The target was the hydrogenase maturation factor HypA from Thermoplasmata.

Target sequence: MHEFSVMSQIIDGLIEESKKWNAVKVEEVFLDLGDFTMLGEEQLKFSYEILSKDTILQGSTLTINHVKGTIECDCGFKGEMSPSEDSPHRIVPILECPKCRGPARIVNGRECTIKNLRLVVPDV

Starting minibinder sequence: NDEFMDVLEALMRFIFKGKGGKRYRVFLNELARLLKDPETRERFRERFRELLEKYFGKPVDEGDIDELLKNPDNKDNFARVLRDLFREFFLQ

In silico complex, binder last:
């Protein structure tokens, strides 16, 4: 239940942020999800639906933005790399540079963060 | 042969609206591992029954769940049941 636990923590943060603004409704939540997180998008959406019940998030839309995985290597290679769709969830793959087969570093694709939050707040 | 796991699968399929079969299968596999322990299974099954009664306002037999899953208006109540079960058994 890794995605369930991750979403539970995200939802706790969303509720706290909504309280800071005295929000009366949450309309949309925008989540950046990187290729190298190995998190299942549909499992995150399932978790959001059941965890949002009876909270200020109920009835809101979760939009997941895909962040392309990119790597670089000391050999000078820089480029996009995607984990296999068949890779096990929760396991960060060992990344080898496609040019020199040395160790690669992740530049982008580790994101699992709230990009934006659309709230309805009281006027006056 | 596991009638309780069949009920849990039907409920999760209902919440996923019949899509993403590999994805709810991952959750079912994790539940199956958890419920290998007979004491944990009995506790989980008792909590399931209690939460069904809590959210539906009356006792719900496991045999009646298939009929309840035909009504989309029951989706919120089943989602609340799963939420509370998963919080209790997976989030500690």
């Amino acid at each position: 239940m890794h995605e369930f636990s991750v979403m539970s923590q995200i939802i706790d943060g969303l509720i706290e942020e909504s309280k800071k603004w005295n929000a009366v409704k949450v309309e949309e939540v925008f989540l950046d999800l990187g290729d190298f997180t190995m998190l299942g998008e549909e499992q995150l959406k399932f978790s959001y639906e059941i965890l949002s019940k009876d909270t200020i998030l109920q009835g809101s839309t979760l939009t997941i933005n895909h962040v392309k995985g990119t790597i670089e290597c000391d050999c000078g290679f820089k480029g996009e790399m995607s984990p296999s769709e068949d890779s096990p969830h929760r396991i960060v793959p060992i990344l080898e540079c496609p040019k020199c087969r040395g160790p690669a570093r992740i530049v982008n694709g580790r994101e699992c963060t709230i990009k934006n939050l659309r709230l309805v707040v009281p006027d006056v | 042969n596991d009638e309780f796991m069949d009920v849990l699968e039907a409920l999760m399929r209902f919440i996923f609206k019949g899509k993403g079969g590999k994805r709810y299968r991952v959750f079912l596999n994790e539940l199956a591992r958890l419920l290998k322990d007979p004491e944990t299974r009995e506790r989980f099954r008792e909590r399931f029954r209690e939460l069904l009664e809590k959210y539906f306002g009356k006792p719900v037999d496991e045999g009646d769940i298939d009929e309840l899953l035909k009504n989309p208006d029951n989706k919120d109540n089943f989602a609340r049941v799963l939420r509370d079960l998963f919080r209790e058994f997976f989030l500690q």

All structures and binding effects described here were computed, not measured.

## Round 1: R80W+R83L

Binder R80 and R83 both formed salt bridges with target D54, and R83 also touched target I50 and L51 and hydrogen-bonded to the K53 backbone. The double mutant was predicted to bind worse than the starting design, which remained the baseline. It could not be placed reliably on the target. Neither tryptophan nor leucine can pair with an aspartate, a plausible cause, although their effects were not separated.

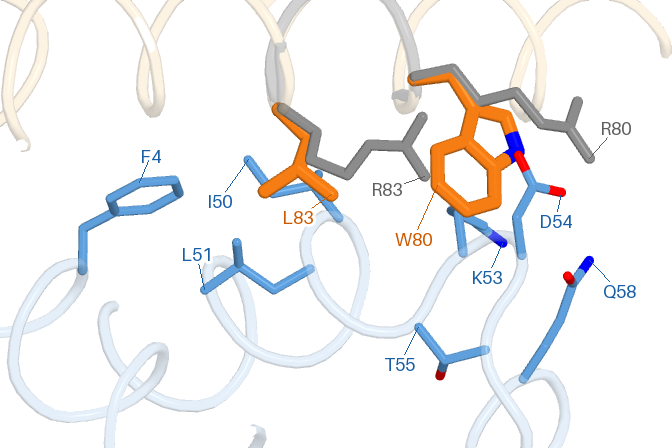
R80W+R83L overlaid on the baseline pose near target I50, L51, K53 and D54, with old side chains gray, new ones orange and target residues blue. Here and below, any dashes link polar atoms that lie close in one sampled model; the text counts only contacts that most of the models share.

## Round 2: R80K+R87Y

Binder R80 paired with target D54, while R87 lay against target L51. This variant was also predicted to bind worse, and its position on the target was uncertain. Lysine keeps the positive charge, so a shorter reach at 80 or a rigid ring at 87 may have been responsible.

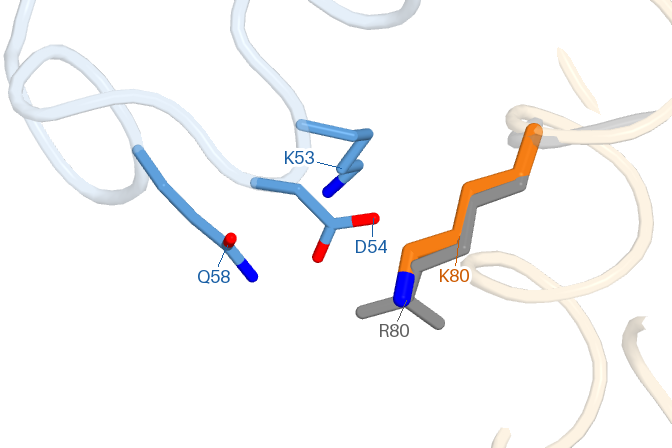
R80K overlaid on the baseline pose near target K53 and D54.

## Round 3: D76E+R87M

Binder D76 made a salt bridge with target K53, and R87 touched target L51. Binding was predicted to be worse, with no dependable arrangement of the complex. Glutamate preserves the charge and methionine suits a nonpolar neighbor, so simple chemistry did not explain the result.

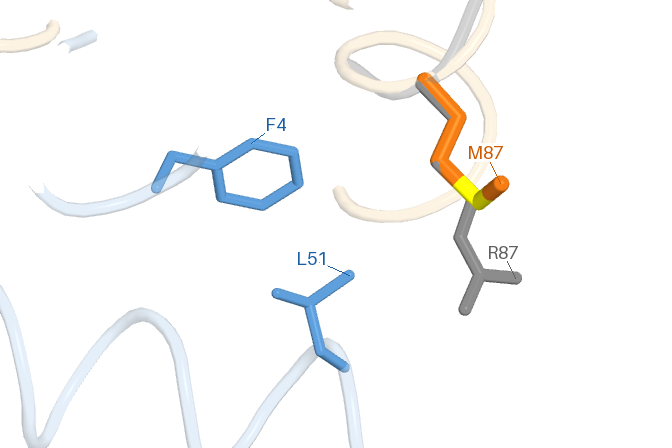
R87M overlaid on the baseline pose beside target F4 and L51.

## Round 4: F86W+F90Y

Binder F86 rested against target M1, F4 and I50, and F90 against M1. With both rings changed, the design was predicted to bind worse and had no well-defined placement. Added bulk and polar atoms may have suited this hydrophobic patch poorly.

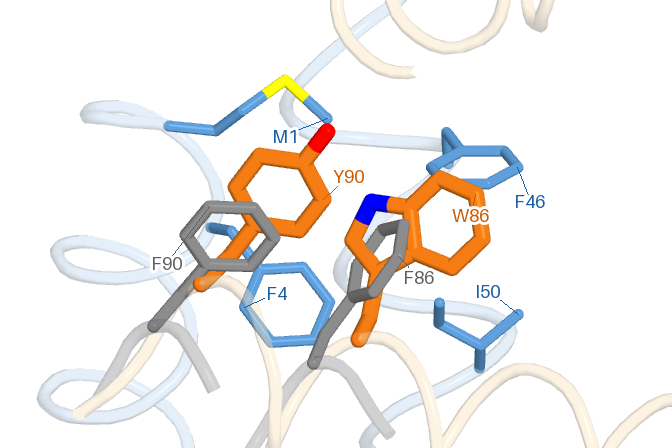
F86W+F90Y near target M1, F4, F46 and I50.

## Round 5: I15V+R83N

Binder I15 touched target F46, while R83 spanned target I50, L51, K53 and D54. The pair was predicted to bind worse, leaving the docking unresolved. Both replacements are shorter, and asparagine has no charge to offer D54, so either could have contributed.

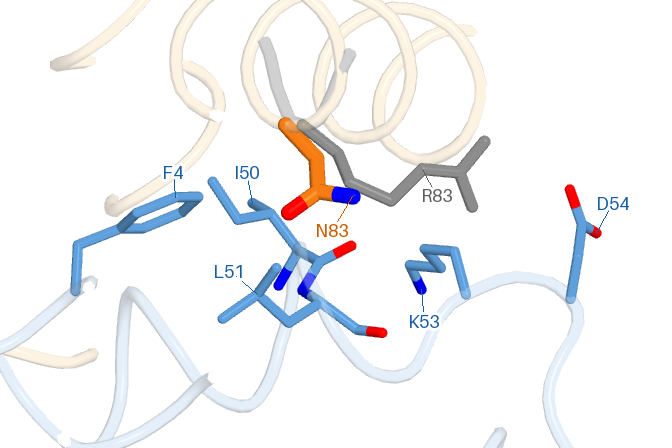
R83N overlaid on the baseline pose near target I50, L51, K53 and D54.

## Round 6: F86Y

This mutation added a hydroxyl to binder F86, the ring contacting target M1, F4 and I50. The variant was predicted to bind worse, and no trustworthy complex emerged. The hydroxyl probably crowded the patch or lacked a hydrogen-bonding partner there.

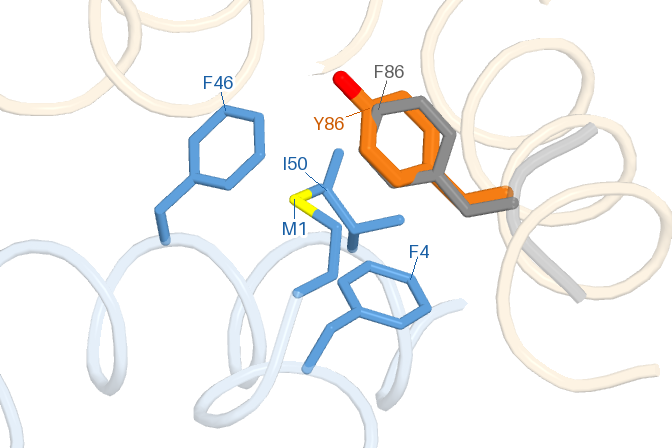
F86Y among target M1, F4, F46 and I50.

## Round 7: R83W

Binder R83, which touched target I50 and L51 and made polar bonds with K53 and D54, was changed alone. Tryptophan was predicted to bind worse, again without a reliable placement. Arginine offers a flexible hydrocarbon stem and a charged tip, and every variant lacking it had fared worse, suggesting that this site needed both features.

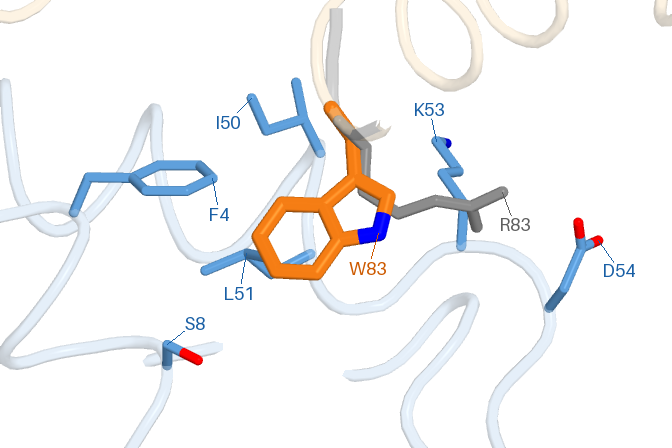
R83W overlaid on the baseline pose near target I50, L51, K53 and D54.

## Round 8: E30D+A79V

Binder E30 touched target M1 and formed a salt bridge with target R90, while binder A79 lay against target K53. The double mutant was predicted to bind far better and became the baseline. D30 kept the M1 contact but lost the salt bridge, V79 reached I50 as well as K53, and binder L82 also met I50. Fuller hydrophobic coverage of I50 was a plausible reason, but neither mutation was tested alone.

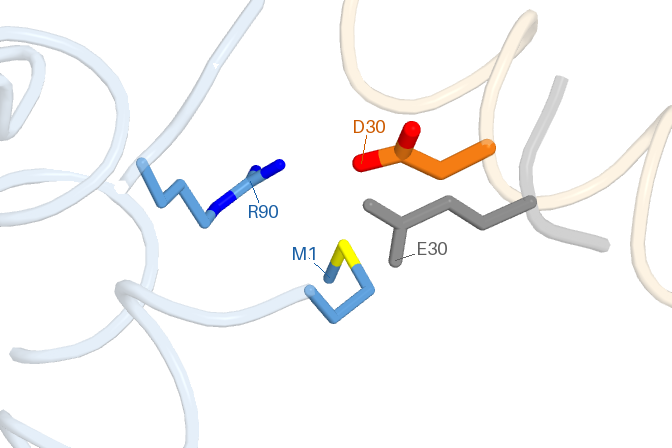
E30D beside target M1 and R90.

## Round 9: F86L

In the new baseline, binder F86 contacted target M1, F4, F46 and I50. The leucine variant was predicted to bind better and was carried forward, together with E30D+A79V. L86 touched only F4 and F46, while binder F16 gained target I50 and binder L82 lost target F46. A smaller hydrophobic side chain may have let the surrounding helices settle more comfortably, consistent with the poorer showing of the larger rings.

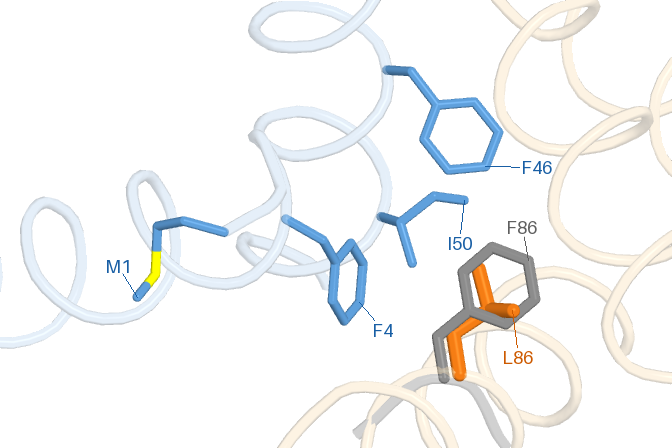
F86L among target M1, F4, F46 and I50.

## Round 10: Y24L

Binder Y24, in the second helix, lay against target F46. With leucine there, the design was predicted to bind far worse, and the baseline stood. L24 made no persistent target contact, and salt bridges from binder K19 to target E49 and binder R23 to target E42 disappeared. The longer aromatic side chain probably both reached F46 and helped position its charged neighbors.

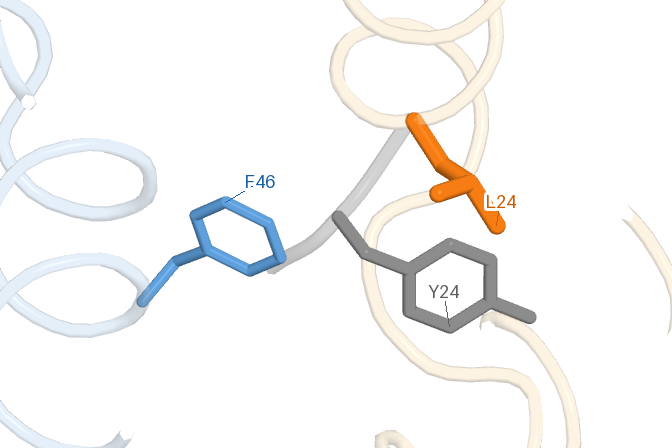
Y24L beside target F46.

## Round 11: D30I

Binder D30 had no lasting contact with the target in the current baseline. Isoleucine at this position was predicted to bind worse. I30 touched target M1, but binder K19 lost target E49 and binder Y24 lost target F46. The new contact at the edge may have drawn the second helix away from more useful ones.

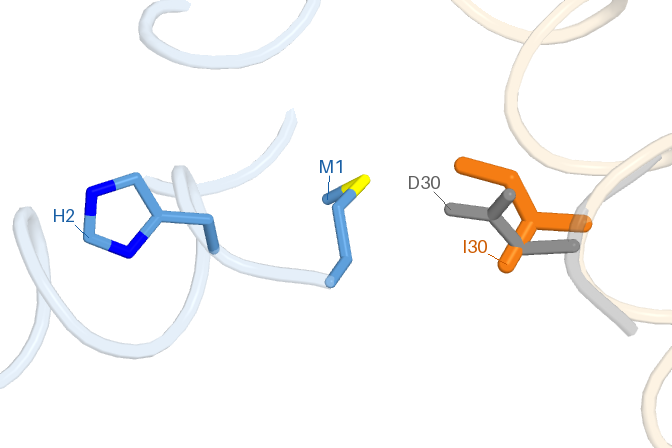
D30I near target M1 and H2.

## Round 12: L86G

Binder L86 sat against target F4 and F46. Removing its side chain gave a design predicted to bind worse. G86 only grazed F4, presumably leaving a gap beside the target rings, and glycine also tends to destabilize helices. The gain from shrinking F86 thus had a limit.

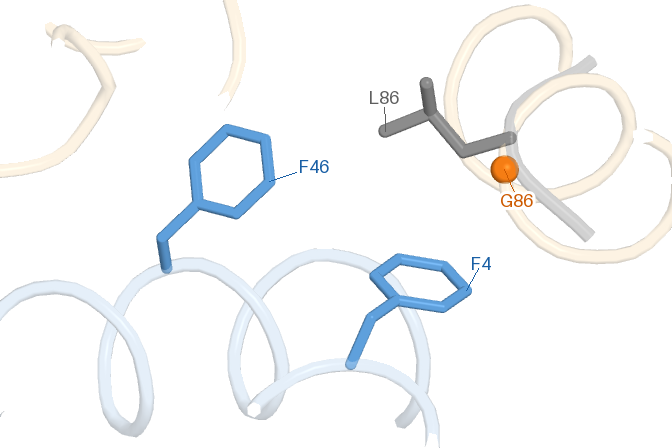
L86G beside target F4 and F46.

## Round 13: Y24L+F27M

Binder Y24 and F27 both touched target F46. The combination was predicted to bind far worse. M27 kept F46 and reached target M1, but L24 again lacked a stable contact, binder F16 lost target I50, and binder K19 lost target E49. Y24L alone had been very costly, so it could account for the result, and methionine offered no evident rescue.

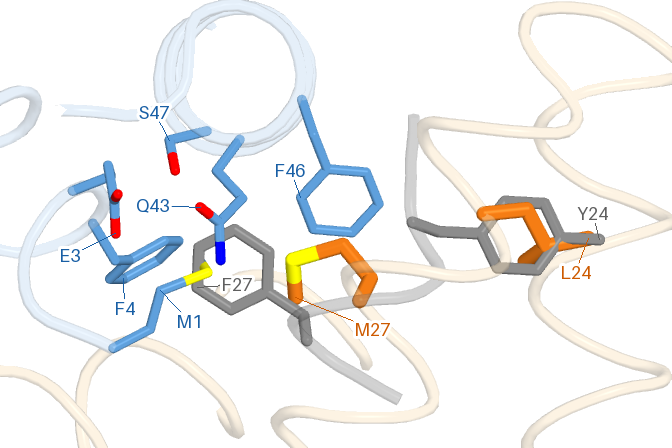
Y24L+F27M near target M1, F4, Q43 and F46.

## Round 14: I15Y

Binder I15 only brushed target E49 and I50 in the baseline. The tyrosine variant was predicted to bind far worse. Y15 nevertheless contacted target F46, E49 and I50 and hydrogen-bonded to E49, while binder F16 lost E49 and binder R23 moved away from target K45. The large ring may have wedged into an already filled region and displaced its neighbors.

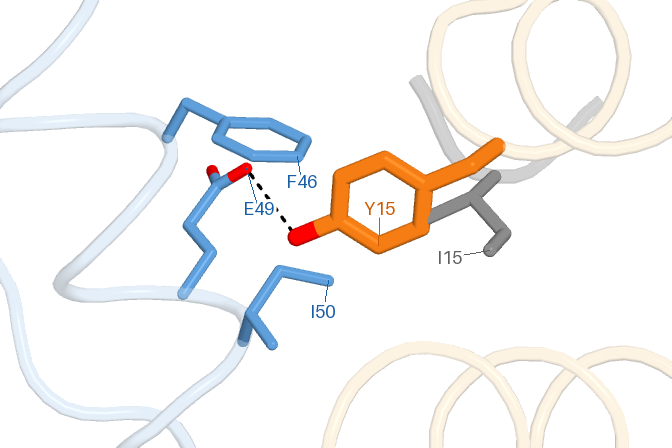
I15Y near target F46, E49 and I50.

## Round 15: L82N

Binder L82 rested on target I50. Binding was predicted to be far worse with asparagine, which scarcely reached I50. Binder K19, R23 and Y24 also lost contacts with target E49, K45 and F46, respectively. A polar amide is a poor partner for isoleucine, and the more distant losses suggested that L82 also helped hold the binder's helices in place.

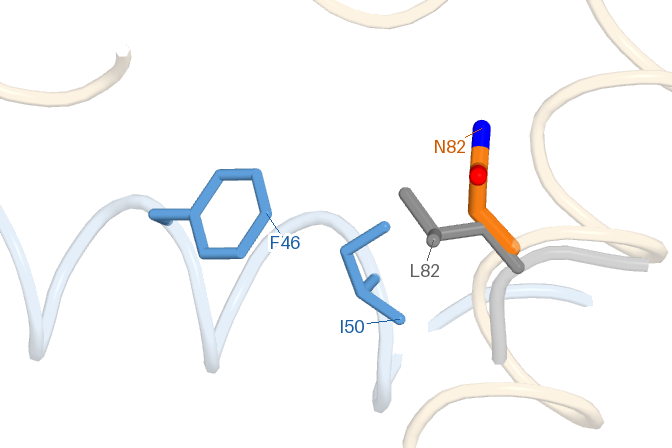
L82N near target F46 and I50.

## Round 16: L86E

This mutation introduced a negative charge at binder L86, which contacted target F4 and F46. The variant was predicted to bind far worse, and its placement could not be established. Burying a carboxylate against phenylalanines probably cost more than the gap left by glycine.

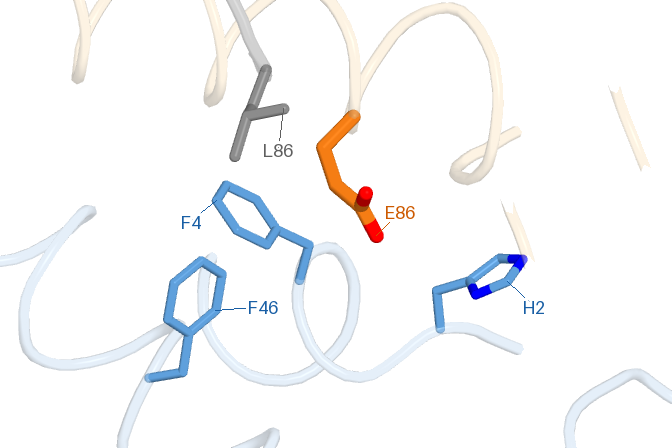
L86E near target H2, F4 and F46.

## Round 17: R23E

Binder R23 touched target E42, K45 and F46 and formed salt bridges with E42 and E49, despite lying near the positive charge of K45. Reversing its charge gave a variant predicted to bind worse. E23 touched only the like-charged E42, and binder K19 lost its bridge to target E49. New contacts from binder D30 and L86 to target M1 did not compensate. The target's glutamates apparently mattered more here than its lysine.

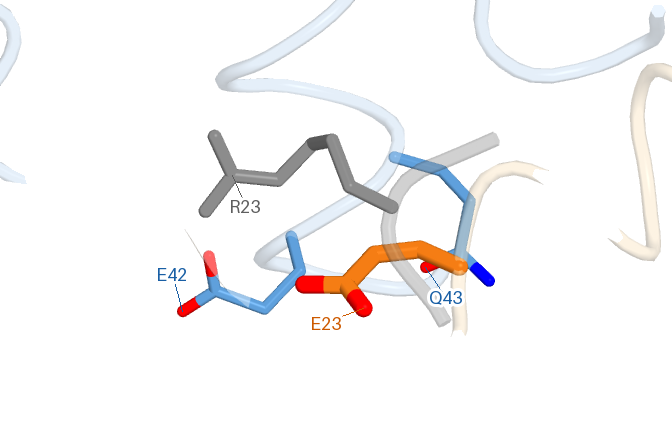
R23E near target E42 and Q43, with the baseline binder overlaid on the new pose.

## Round 18: F16R

Binder F16 covered target F46, E49 and I50. The design with arginine was predicted to bind worse. R16 kept F46 and formed a salt bridge with E49, as did binder K75, but it no longer touched I50, and binder R23 lost its bridge to target E42. Extra ion pairs seemingly could not replace a ring lying across the hydrophobic surface.

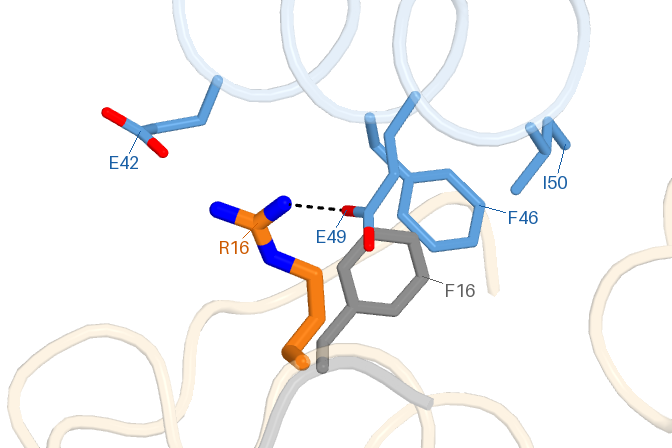
F16R near target E42, F46, E49 and I50.

## Round 19: F27N+V79D

Binder F27 touched target F46, and V79 touched target I50 and K53. Together the mutations were predicted to bind far worse, with no credible docked arrangement. Although aspartate could in principle pair with K53, both changes put polar groups against hydrophobic residues, and their individual costs were unknown.

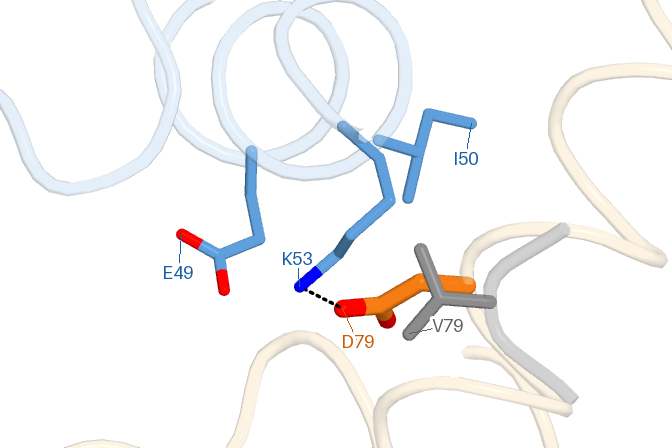
V79D near target E49, I50 and K53.

## Final design and target preferences

The best design was the round 9 baseline, carrying E30D+A79V+F86L. It was predicted to bind far better than the starting design, and its interface was modelled with confidence.

Final minibinder sequence: NDEFMDVLEALMRFIFKGKGGKRYRVFLNDLARLLKDPETRERFRERFRELLEKYFGKPVDEGDIDELLKNPDNKDNFVRVLRDLLREFFLQ

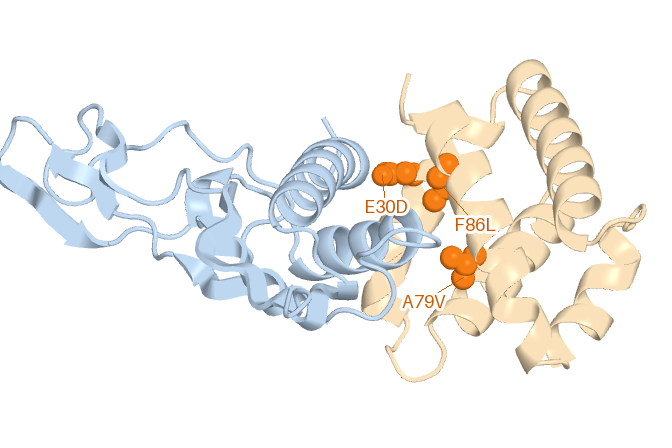
The whole final complex, with the target pale blue, the binder pale orange and side chains that differ from the start shown as orange spheres.

The predictions favored close hydrophobic coverage of target F4, F46 and I50. On the binder, this meant aromatic rings at 16 and 24, leucine at 82 and a medium-sized nonpolar residue at 86, where leucine outperformed phenylalanine, glycine and glutamate. M12 and F27 added contact with target F46, and V79 with I50. Valine at 79 and aspartate at 30 were favored as a pair.

Around this core, the predictions favored complementary charges. Binder R23 faced target E42 and E49, and R83 reached across target I50 and L51 to D54. Binder K19, D76 and R80 paired with target E49, K53 and D54, respectively, although none was varied alone.

The predictions disfavored polar or charged groups on the hydrophobic patch, a bulky ring at binder position 15, isoleucine at 30 and loss of arginine at 23 or 83. A new contact did not ensure better predicted binding when established ones around target F46 and E49 were lost.